Side-chain swaps in a nanobody against the probable quinol monooxygenase YgiN

The target is the probable quinol monooxygenase YgiN from Actinomycetes, possibly a single domain of it: MDLHVVAELHARPGREDRLRTALEAMIEPSLAEPGCLDYRPYADPNDPARMVVVERWHGPDALEAHFATPHFRHIAEVLDLILAEPMTLYRLVPE

The starting binder is a nanobody (VHH) of 123 residues: EVQLLESGGGEVQPGGSLRLSCAASGFPISENQMSWYRQAPGKQREWVSTIYFFGFLSYAESVKGRFTISRDNAKNTLYLQMSSLRAEDTAVYYCAKVLSEGPTLFKPPEYYWGQGTLVTVKP

Computed backbone of the complex, before any changes:
């Protein structure tokens, strides 16, 4: 069963471009993971400090593997410097 | 009904350690994003640490390497192990649950809050 995830991120003032760049850098390595089905960052057109990532994974094990990757461990460190508040992660339940 | 009850606060010397607990009821802690926040007198509430439903841990820079978030799913309890405590760690510590009704997209996330437990690090 596919796992659908939305991550919501909010940059500190002055860090908006860094957030966008960091999330753009995640696209290619995440899509290269065998368990990643989709990985799409979007920015709020009215607030550049707010971004979401819409994700799809082969299941919970695939997402768990994602968090163990070097690219995720790197962005987690970078986000500690960028985010105004912790990332919020939502699992979407299919109908 | 969701209920969060913090405990384990107290007075400690600099360099000391404390373990905070947050007993949760009304929902399974294992399936929810849980956080610790703190508020020093006269200051805004600040984020300390988060544990995600899938087990990933995140920490504020000011506490990284000194604090450890964990949970005991069987006891439905969240923990914060604090070590190498400093005067600036003095605050009321709050347990928080992210509302899990789905993405907000255009609004900040909302939280359920506990009543807090006071940690005082003596000068």
């Amino acid at each position: 069963m596919d796992l659908h995830v939305v991550a919501e991120l909010h940059a500190r003032p002055g860090r908006e471009d860094r957030l966008r760049t960091a999330l753009e850098a995640m696209i290619e390595p995440s899509l290269a993971e065998p368990g990643c089905l989709d990985y799409r960052p979007y920015a709020d057109p009215n607030d550049p400090a707010r971004m979401v990532v819409v994700e799809r994974w082969h299941g919970p094990d695939a997402l768990e593997a994602h968090f163990a990757t070097p690219h995720f461990r790197h962005i987690a460190e970078v986000l500690d410097l960028i985010l105004a508040e912790p990332m919020t992660l939502y699992r979407l339940v299919p109908e | 009904e969701v209920q969060l009850l913090e405990s384990g606060g107290g007075e400690v010397q600099p360099g000391g350690s404390l373990r905070l607990s947050c007993a949760a009821s009304g929902f399974p802690i294992s399936e929810n994003q849980m956080s610790w926040y703190r508020q020093a007198p006269g200051k805004q509430r600040e984020w300390v640490s988060t544990i995600y439903f899938f087990g990933f841990l995140s920490y504020a820079e000011s506490v990284k390497g000194r604090f450890t978030i964990s949970r005991d799913n069987a006891k439905n309890t969240l923990y914060l192990q604090m070590s190498s405590l400093r005067a600036e760690d003095t605050a009321v510590y709050y347990c928080a649950k992210v509302l899990s009704e789905g993405p907000t997209l255009f609004k900040p996330p909302e939280y359920y809050w506990g009543q807090g437990t006071l940690v005082t690090v003596k000068p």

Numbering runs sequentially along each chain and follows no antibody scheme. The site centers on the target's stretch from Pro86 to Leu92, where a loop leads into a strand, and extends to nearby strands and helices. The binder's Gln33 and Tyr52 hydrogen bond to the backbone of this stretch. The CDR2 phenylalanines cover the target's Leu89, Phe67 and Phe72, while CDR3 lies over its Val6, Glu8, Thr88, Tyr90 and Leu92.

All structures and effects on binding here are a prediction model's presumably reasonable guesses, and none is measured. Each step makes one or two swaps in the best binder so far, called the parent, and is compared with it.

Step 1 is Tyr52Arg + Phe54Ile, and predicted affinity falls sharply. In the parent, Tyr52 hydrogen bonds to the backbone of the target's Met87 and rests against Met87 and Leu89, while the binder's Phe54 touches the target's Phe67 and Leu89. The variant cannot be placed reliably. A charged arginine may suit this nonpolar patch poorly, but the two swaps cannot be judged separately.

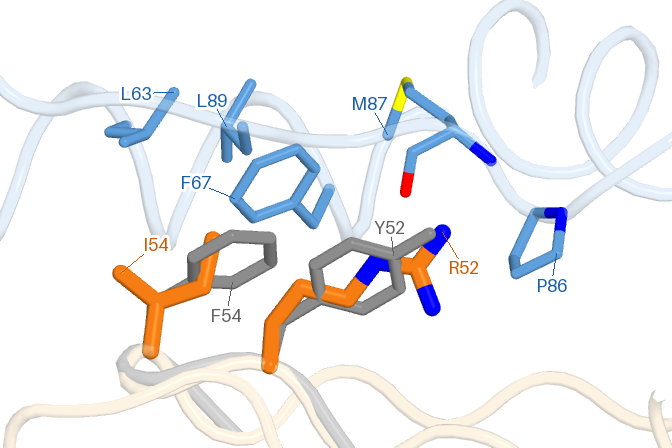
Tyr52Arg + Phe54Ile laid onto the parent's pose, with old side chains in gray, new ones in orange, and the target's Leu63, Phe67, Pro86, Met87 and Leu89 in blue. Dashes in these pictures mark polar contacts in a single prediction; the discussion ignores those that don't recur across predictions.

Step 2, Tyr52Phe, gives a poorer predicted binder. The ring still lies against the target's Met87 and Leu89, but the hydrogen bond to the Met87 backbone is gone. Phenylalanine is tyrosine without its hydroxyl, so the missing bond is the likely cause.

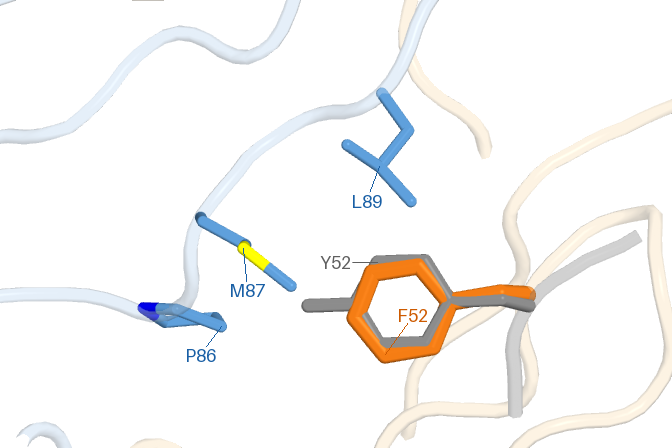
Tyr52Phe beside the target's Pro86, Met87 and Leu89.

In step 3, Phe106Gly in CDR3 is computed to be favorable, and the variant becomes the parent. Neither residue does more than graze the target's Asp44 and Arg50, so the differences lie elsewhere. The binder's Phe56, Ser100 and Pro103 gain packing against the target's Phe67, Tyr90 and Val52, respectively. Pro103 leaves the target's Leu92, and the binder's Leu105 loses its backbone hydrogen bond to the target's Glu8. Trading a bulky, little-used ring for flexible glycine may let the loop settle better.

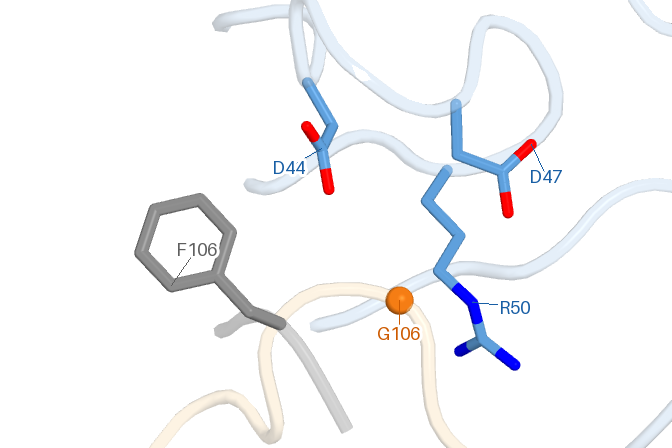
Phe106Gly with the target's Asp44, Asp47 and Arg50.

Step 4 makes Tyr52Trp, a much poorer predicted binder. Like tyrosine, tryptophan hydrogen bonds to the backbone of the target's Met87 and packs against Met87 and Leu89, so the contacts do not explain the drop. The larger ring may make the same interactions with a worse fit.

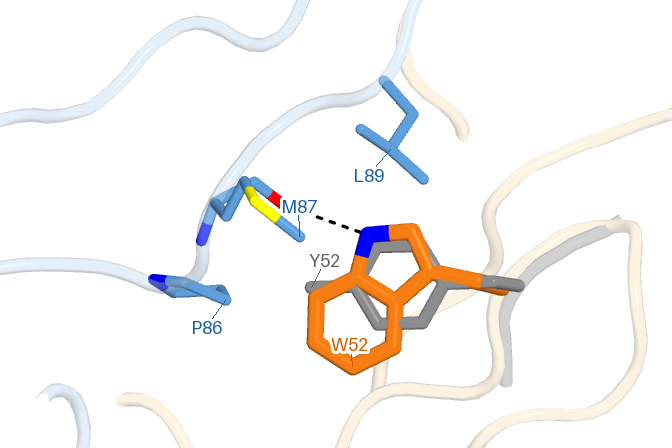
Tyr52Trp next to the target's Pro86, Met87 and Leu89.

With Ser100Ile + Thr104Arg in step 5, predicted affinity falls. Ser100 lies against the target's Tyr90, whereas isoleucine finds no lasting partner. Arginine at 104 only brushes the target's Glu8, as threonine does, so the opposite charges yield no salt bridge. The binder's Pro103 also comes off the target's Val52, which suggests a disturbed loop.

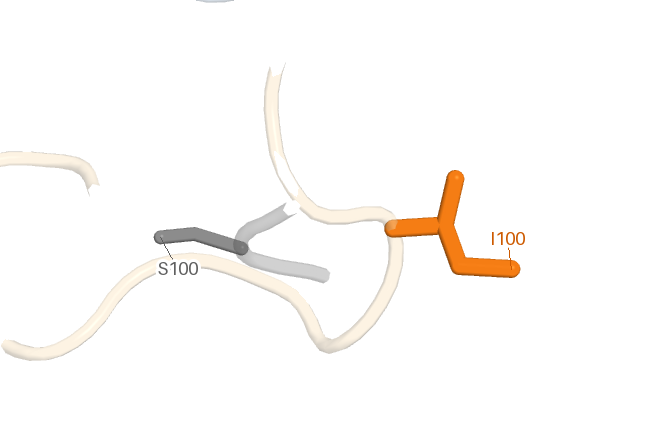
Ser100Ile with the parent laid onto the new pose and no target residue near enough to draw.

Step 6, Glu31Leu + Tyr111Thr, is computed to be strongly unfavorable. In the parent, Glu31 in CDR1 has only marginal contact with the target's Arg91, as does Tyr111 in CDR3 with the target's Thr88. The variant has no dependable pose. Such light contacts do not account for so large a loss, though a charge attraction or support for the loops may be missing.

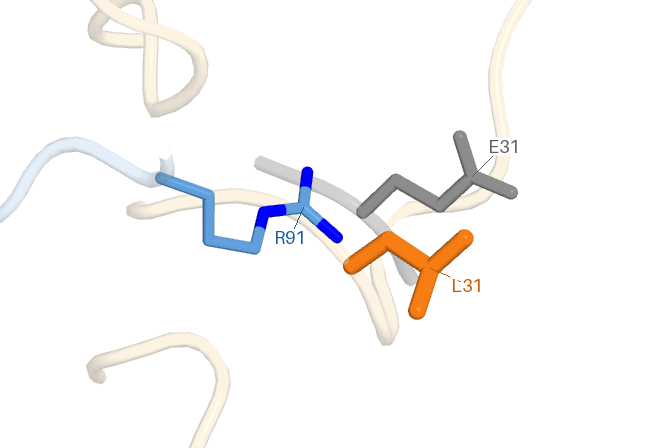
Glu31Leu with the target's Arg91.

Step 7 is Pro103Ser, and predicted affinity falls. Proline sits against the target's Val6, Val52 and Tyr90, a largely hydrophobic patch on the strands, and serine keeps only Tyr90. The binder's Leu105 and Gly106 pick up contacts with the target's Glu8, but these apparently do not make up for the nonpolar ring.

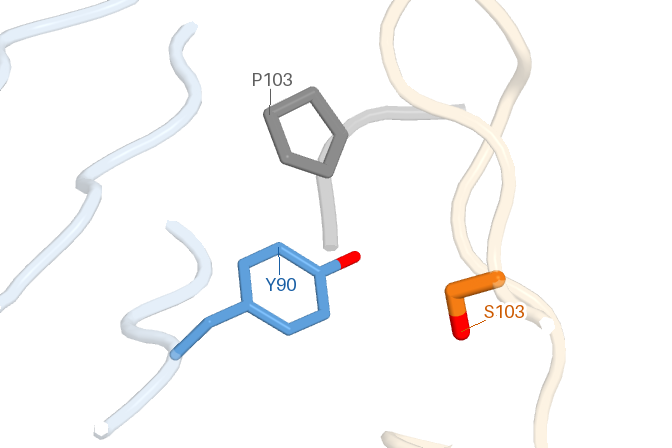
Pro103Ser by the target's Tyr90, with the parent laid onto the new pose.

Lys107His, in step 8, leaves predicted affinity about the same, and the parent is kept. Lysine lies at the fringe of the target's Glu8 and Arg50. With histidine, a backbone hydrogen bond to Arg50 appears but brings no evident net benefit.

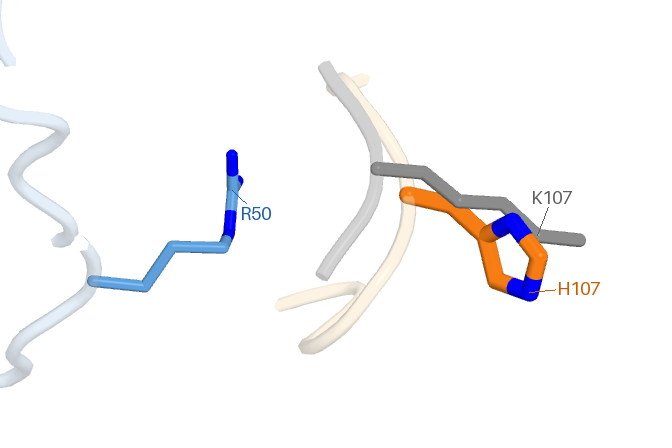
Lys107His beside the target's Arg50.

Step 9 combines Tyr52Val + Ser100Ile, and predicted affinity falls steeply. The parent's Tyr52 engages the target's Met87 and Leu89, and its Ser100 meets the target's Tyr90, but no trustworthy pose emerges for the variant. Valine has neither the reach nor the hydroxyl of tyrosine, which is a plausible cause, although the isoleucine may contribute.

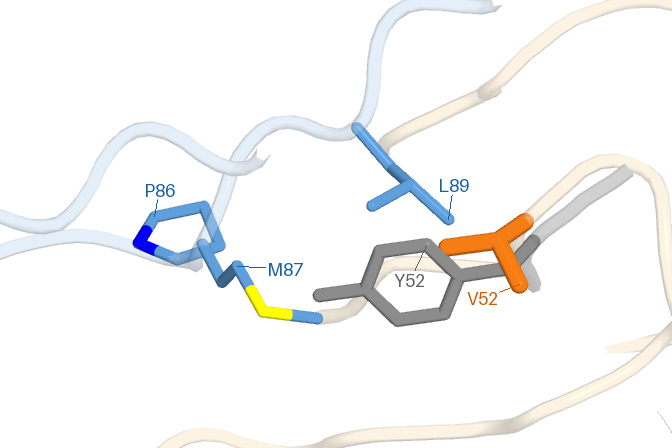
Tyr52Val with the target's Pro86, Met87 and Leu89.

In step 10 the swap is Phe54Val, and predicted affinity rises, so it is carried forward with Gly106. Before the swap, Phe54 spreads across the target's Leu3, Pro60, Leu63 and Phe67. Valine keeps just the helix residues Leu63 and Phe67, and the binder's Ser100 loses its packing with the target's Tyr90. Lost contacts do not themselves explain a gain, but a compact hydrophobic side chain may fit against the helix with less crowding.

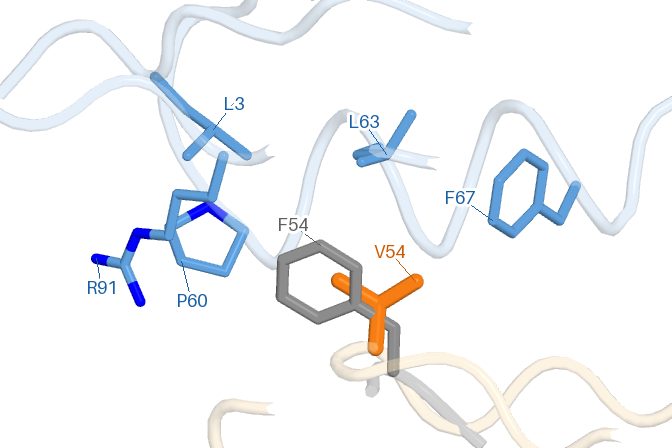
Phe54Val among the target's Leu3, Pro60, Leu63, Phe67 and Arg91.

Step 11, Ser100Arg, is computed to be unfavorable. Both side chains only skim the target's Tyr90. Further along CDR3, however, Gly102 and Thr104 lose their backbone hydrogen bonds to the target's Tyr90 and Glu8, respectively. The long arginine seems to unsettle its neighbors without finding a partner of its own.

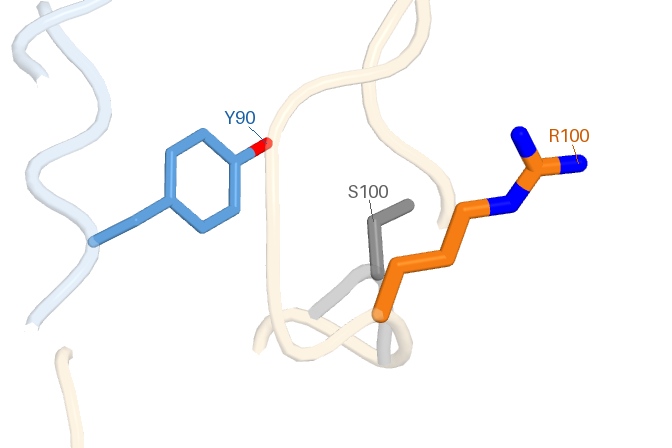
Ser100Arg near the target's Tyr90.

Glu101Phe + Gly106Arg, step 12, yields a poorer predicted binder. Both old residues have little contact with the target. The new phenylalanine packs against the target's Val6, Glu8 and Tyr90, and the arginine gains a backbone hydrogen bond to its Arg50. The binder's Val54, Val98 and Leu105 also add packing. In exchange, its Pro103 leaves the target's Val6 and Val52, and its Gly102 loses the bond to Tyr90. The added contacts may come at the cost of a better-seated proline.

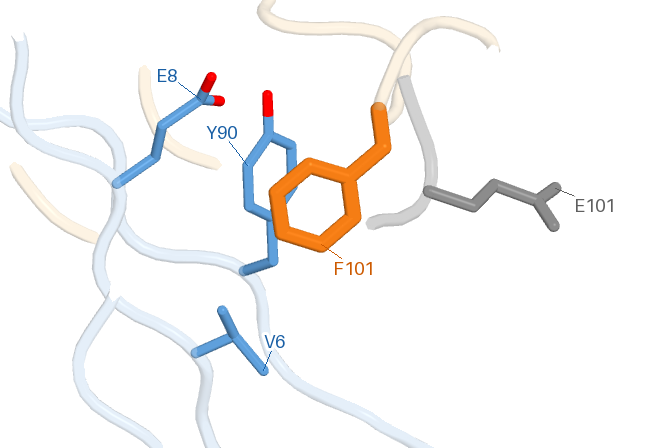
Glu101Phe with the target's Val6, Glu8 and Tyr90, the parent laid onto the new pose.

Step 13 pairs Val54Glu + Pro109Asn, and predicted affinity falls. Glutamate keeps valine's contacts with the target's Leu63 and Phe67, adds Pro60 and forms a salt bridge with Arg91. Asparagine hydrogen bonds to the target's Thr88, which proline hardly reaches, and the binder's Ser100 bonds to the target's Tyr90. These gains leave the result unexplained. Stripping water from a charge beside nonpolar residues, or losing proline's stiffness, could outweigh them.

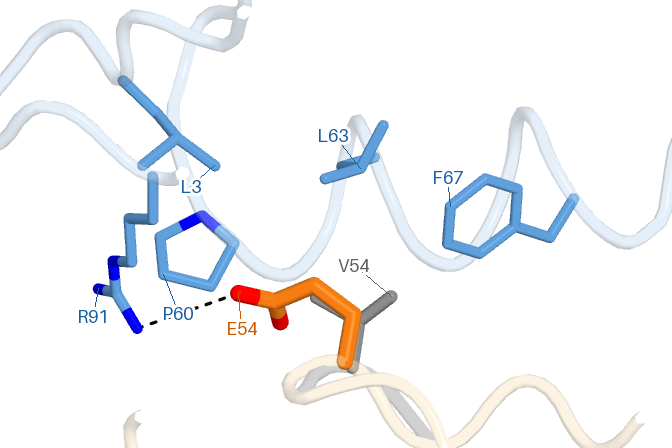
Val54Glu among the target's Leu3, Pro60, Leu63, Phe67 and Arg91.

Step 14, Phe56Tyr + Gly102Ala, gives a better predicted binder, and both swaps join the parent. Tyrosine preserves the aromatic packing against the target's Phe67 and Phe72. Alanine gives up glycine's backbone hydrogen bond to the target's Tyr90, and the binder's Thr104 loses its own to the target's Glu8. Meanwhile the binder's Phe53, Val54 and Leu105 gain packing against the target's Leu3, Pro60 and Asp44, respectively. Closer seating or a less floppy CDR3 may be responsible, but neither swap can be credited alone.

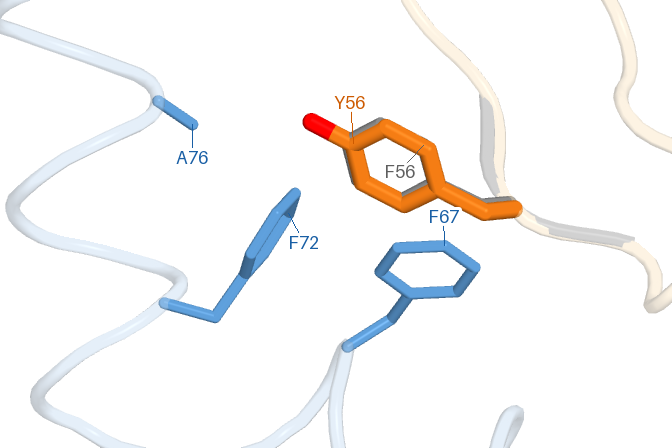
Phe56Tyr beside the target's Phe67, Phe72 and Ala76.

Step 15 applies Tyr52Phe to this parent, where it is computed to be unfavorable. As in step 2, packing against the target's Met87 and Leu89 survives while the hydrogen bond to the backbone disappears. The binder's Pro109 also slips off the target's Thr88. The same result in two backgrounds strengthens the case for the hydroxyl.

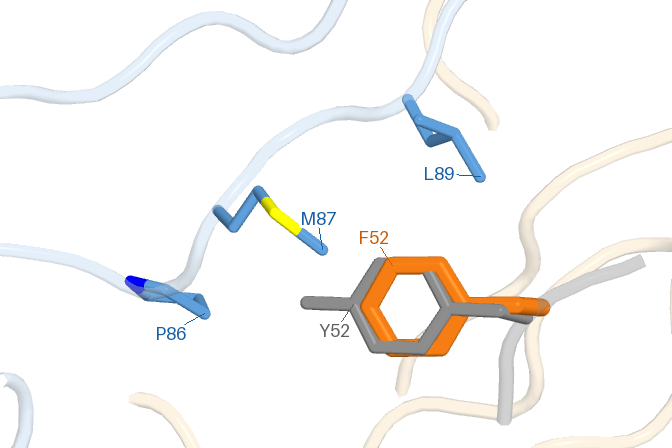
Tyr52Phe with the target's Pro86, Met87 and Leu89.

With Glu101Asp in step 16, predicted affinity falls. Both acids are peripheral, glutamate near the target's Tyr90 and Leu92 and aspartate near its Tyr90 and Arg91. Yet the binder's Pro103 loses the target's Val52, and the binder's Leu105 and Gly106 both let go of the target's Asp44. The charge is unchanged, so the shorter side chain may act by altering the loop's shape.

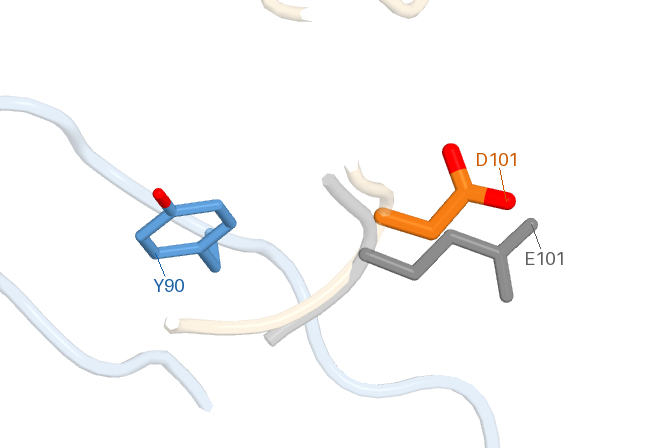
Glu101Asp near the target's Tyr90.

Step 17, Pro103Gly, produces a poorer predicted binder. Proline's packing against the target's Val6, Val52 and Tyr90 gives way to no consistent contact. The binder's Leu105 and Gly106 shift from the target's Asp44 to its Glu8, with Leu105 also reaching Tyr90, and the binder's Val98 leaves the target's Thr88. Serine brings a similar shift toward Glu8, suggesting that proline both covers the patch and holds the loop in place.

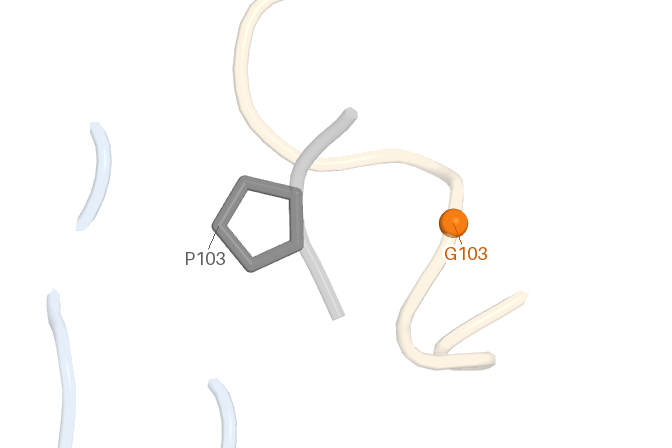
Pro103Gly with the parent laid onto the new pose and no target residue within drawing range.

In step 18, Lys107Ser is computed to be unfavorable. Lysine only grazes the target's Glu8 and Arg50, while serine makes a backbone hydrogen bond to Arg50. However, the binder's Leu105 and Gly106 lose the target's Asp44, and its Pro109 loses the target's Thr88. Histidine makes the same bond at no clear cost in an earlier parent, so these neighboring losses are a likelier cause than the missing charge.

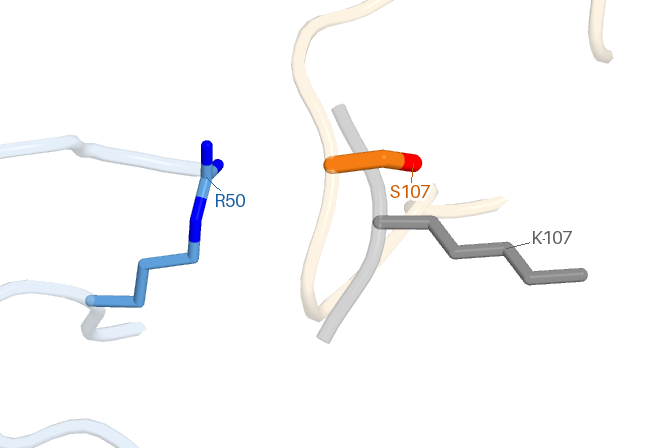
Lys107Ser beside the target's Arg50.

Step 19 is Phe53Trp + Lys107Trp, and predicted affinity falls. Trp53 keeps phenylalanine's contacts with the target's Leu3, Val5, Leu89 and Arg91, adding Leu63 and a hydrogen bond to the Leu89 backbone. Unlike the loosely engaged lysine, Trp107 bonds to the target's His10 and packs against His10 and Glu85. The binder's Thr104 gains a backbone bond to the target's Arg50, but its Val54, Pro103 and Leu105 lose the target's Pro60, Val52 and Asp44, respectively. One or both large rings may push the loops out of position.

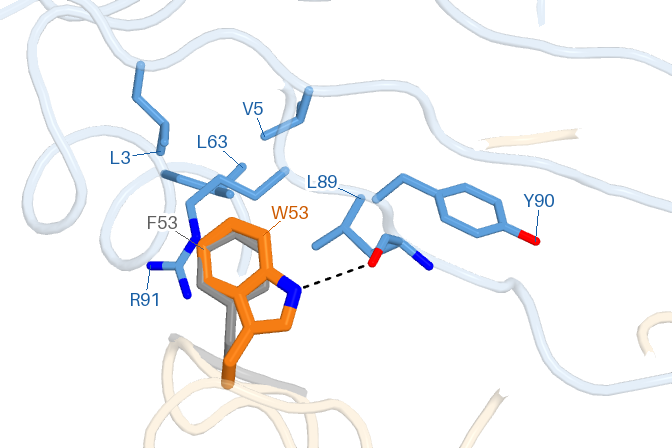
Phe53Trp among the target's Leu3, Val5, Leu63, Leu89, Tyr90 and Arg91.

The best design comes from step 14 and carries Phe54Val + Phe56Tyr + Gly102Ala + Phe106Gly. It is a far better predicted binder than the start, with a confidently modelled interface. Its sequence is: EVQLLESGGGEVQPGGSLRLSCAASGFPISENQMSWYRQAPGKQREWVSTIYFVGYLSYAESVKGRFTISRDNAKNTLYLQMSSLRAEDTAVYYCAKVLSEAPTLGKPPEYYWGQGTLVTVKP

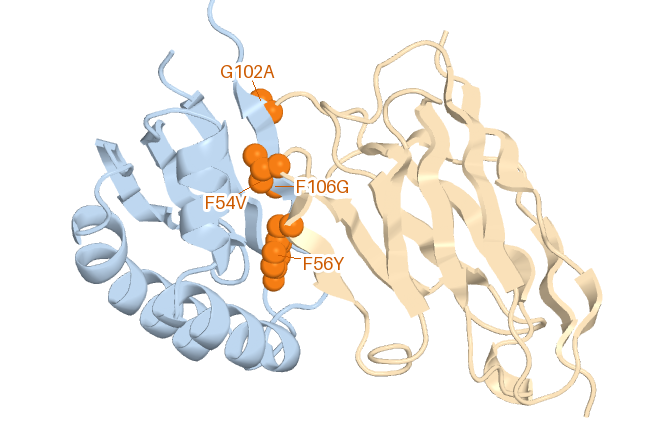
The whole final complex, with the target in pale blue, the binder in pale orange, and side chains that differ from the start as orange spheres.

The predictions favor a binder that hydrogen bonds to the backbone of the target's Met87 and Leu89 and packs snugly around them. The binder's Gln33 and Tyr52 supply those bonds, and tyrosine outperforms both phenylalanine and tryptophan. Elsewhere in CDR2, the favored set is phenylalanine at 53, a compact hydrophobic residue at 54 against the target's Leu63 and Phe67, and an aromatic ring at 56 against its Phe67 and Phe72. The binder's Glu31 and Lys64 form salt bridges with the target's Arg91 and Asp80, though no step isolates their value.

In CDR3, the predictions favor proline at 103, seated on the target's Val6, Val52 and Tyr90, along with glycine at 106, small residues at 100 and 102, and glutamate over aspartate at 101. They argue against replacing the binder's Tyr52 or Pro103, and against bulky or charged swaps that gain local contacts while dislodging existing packing.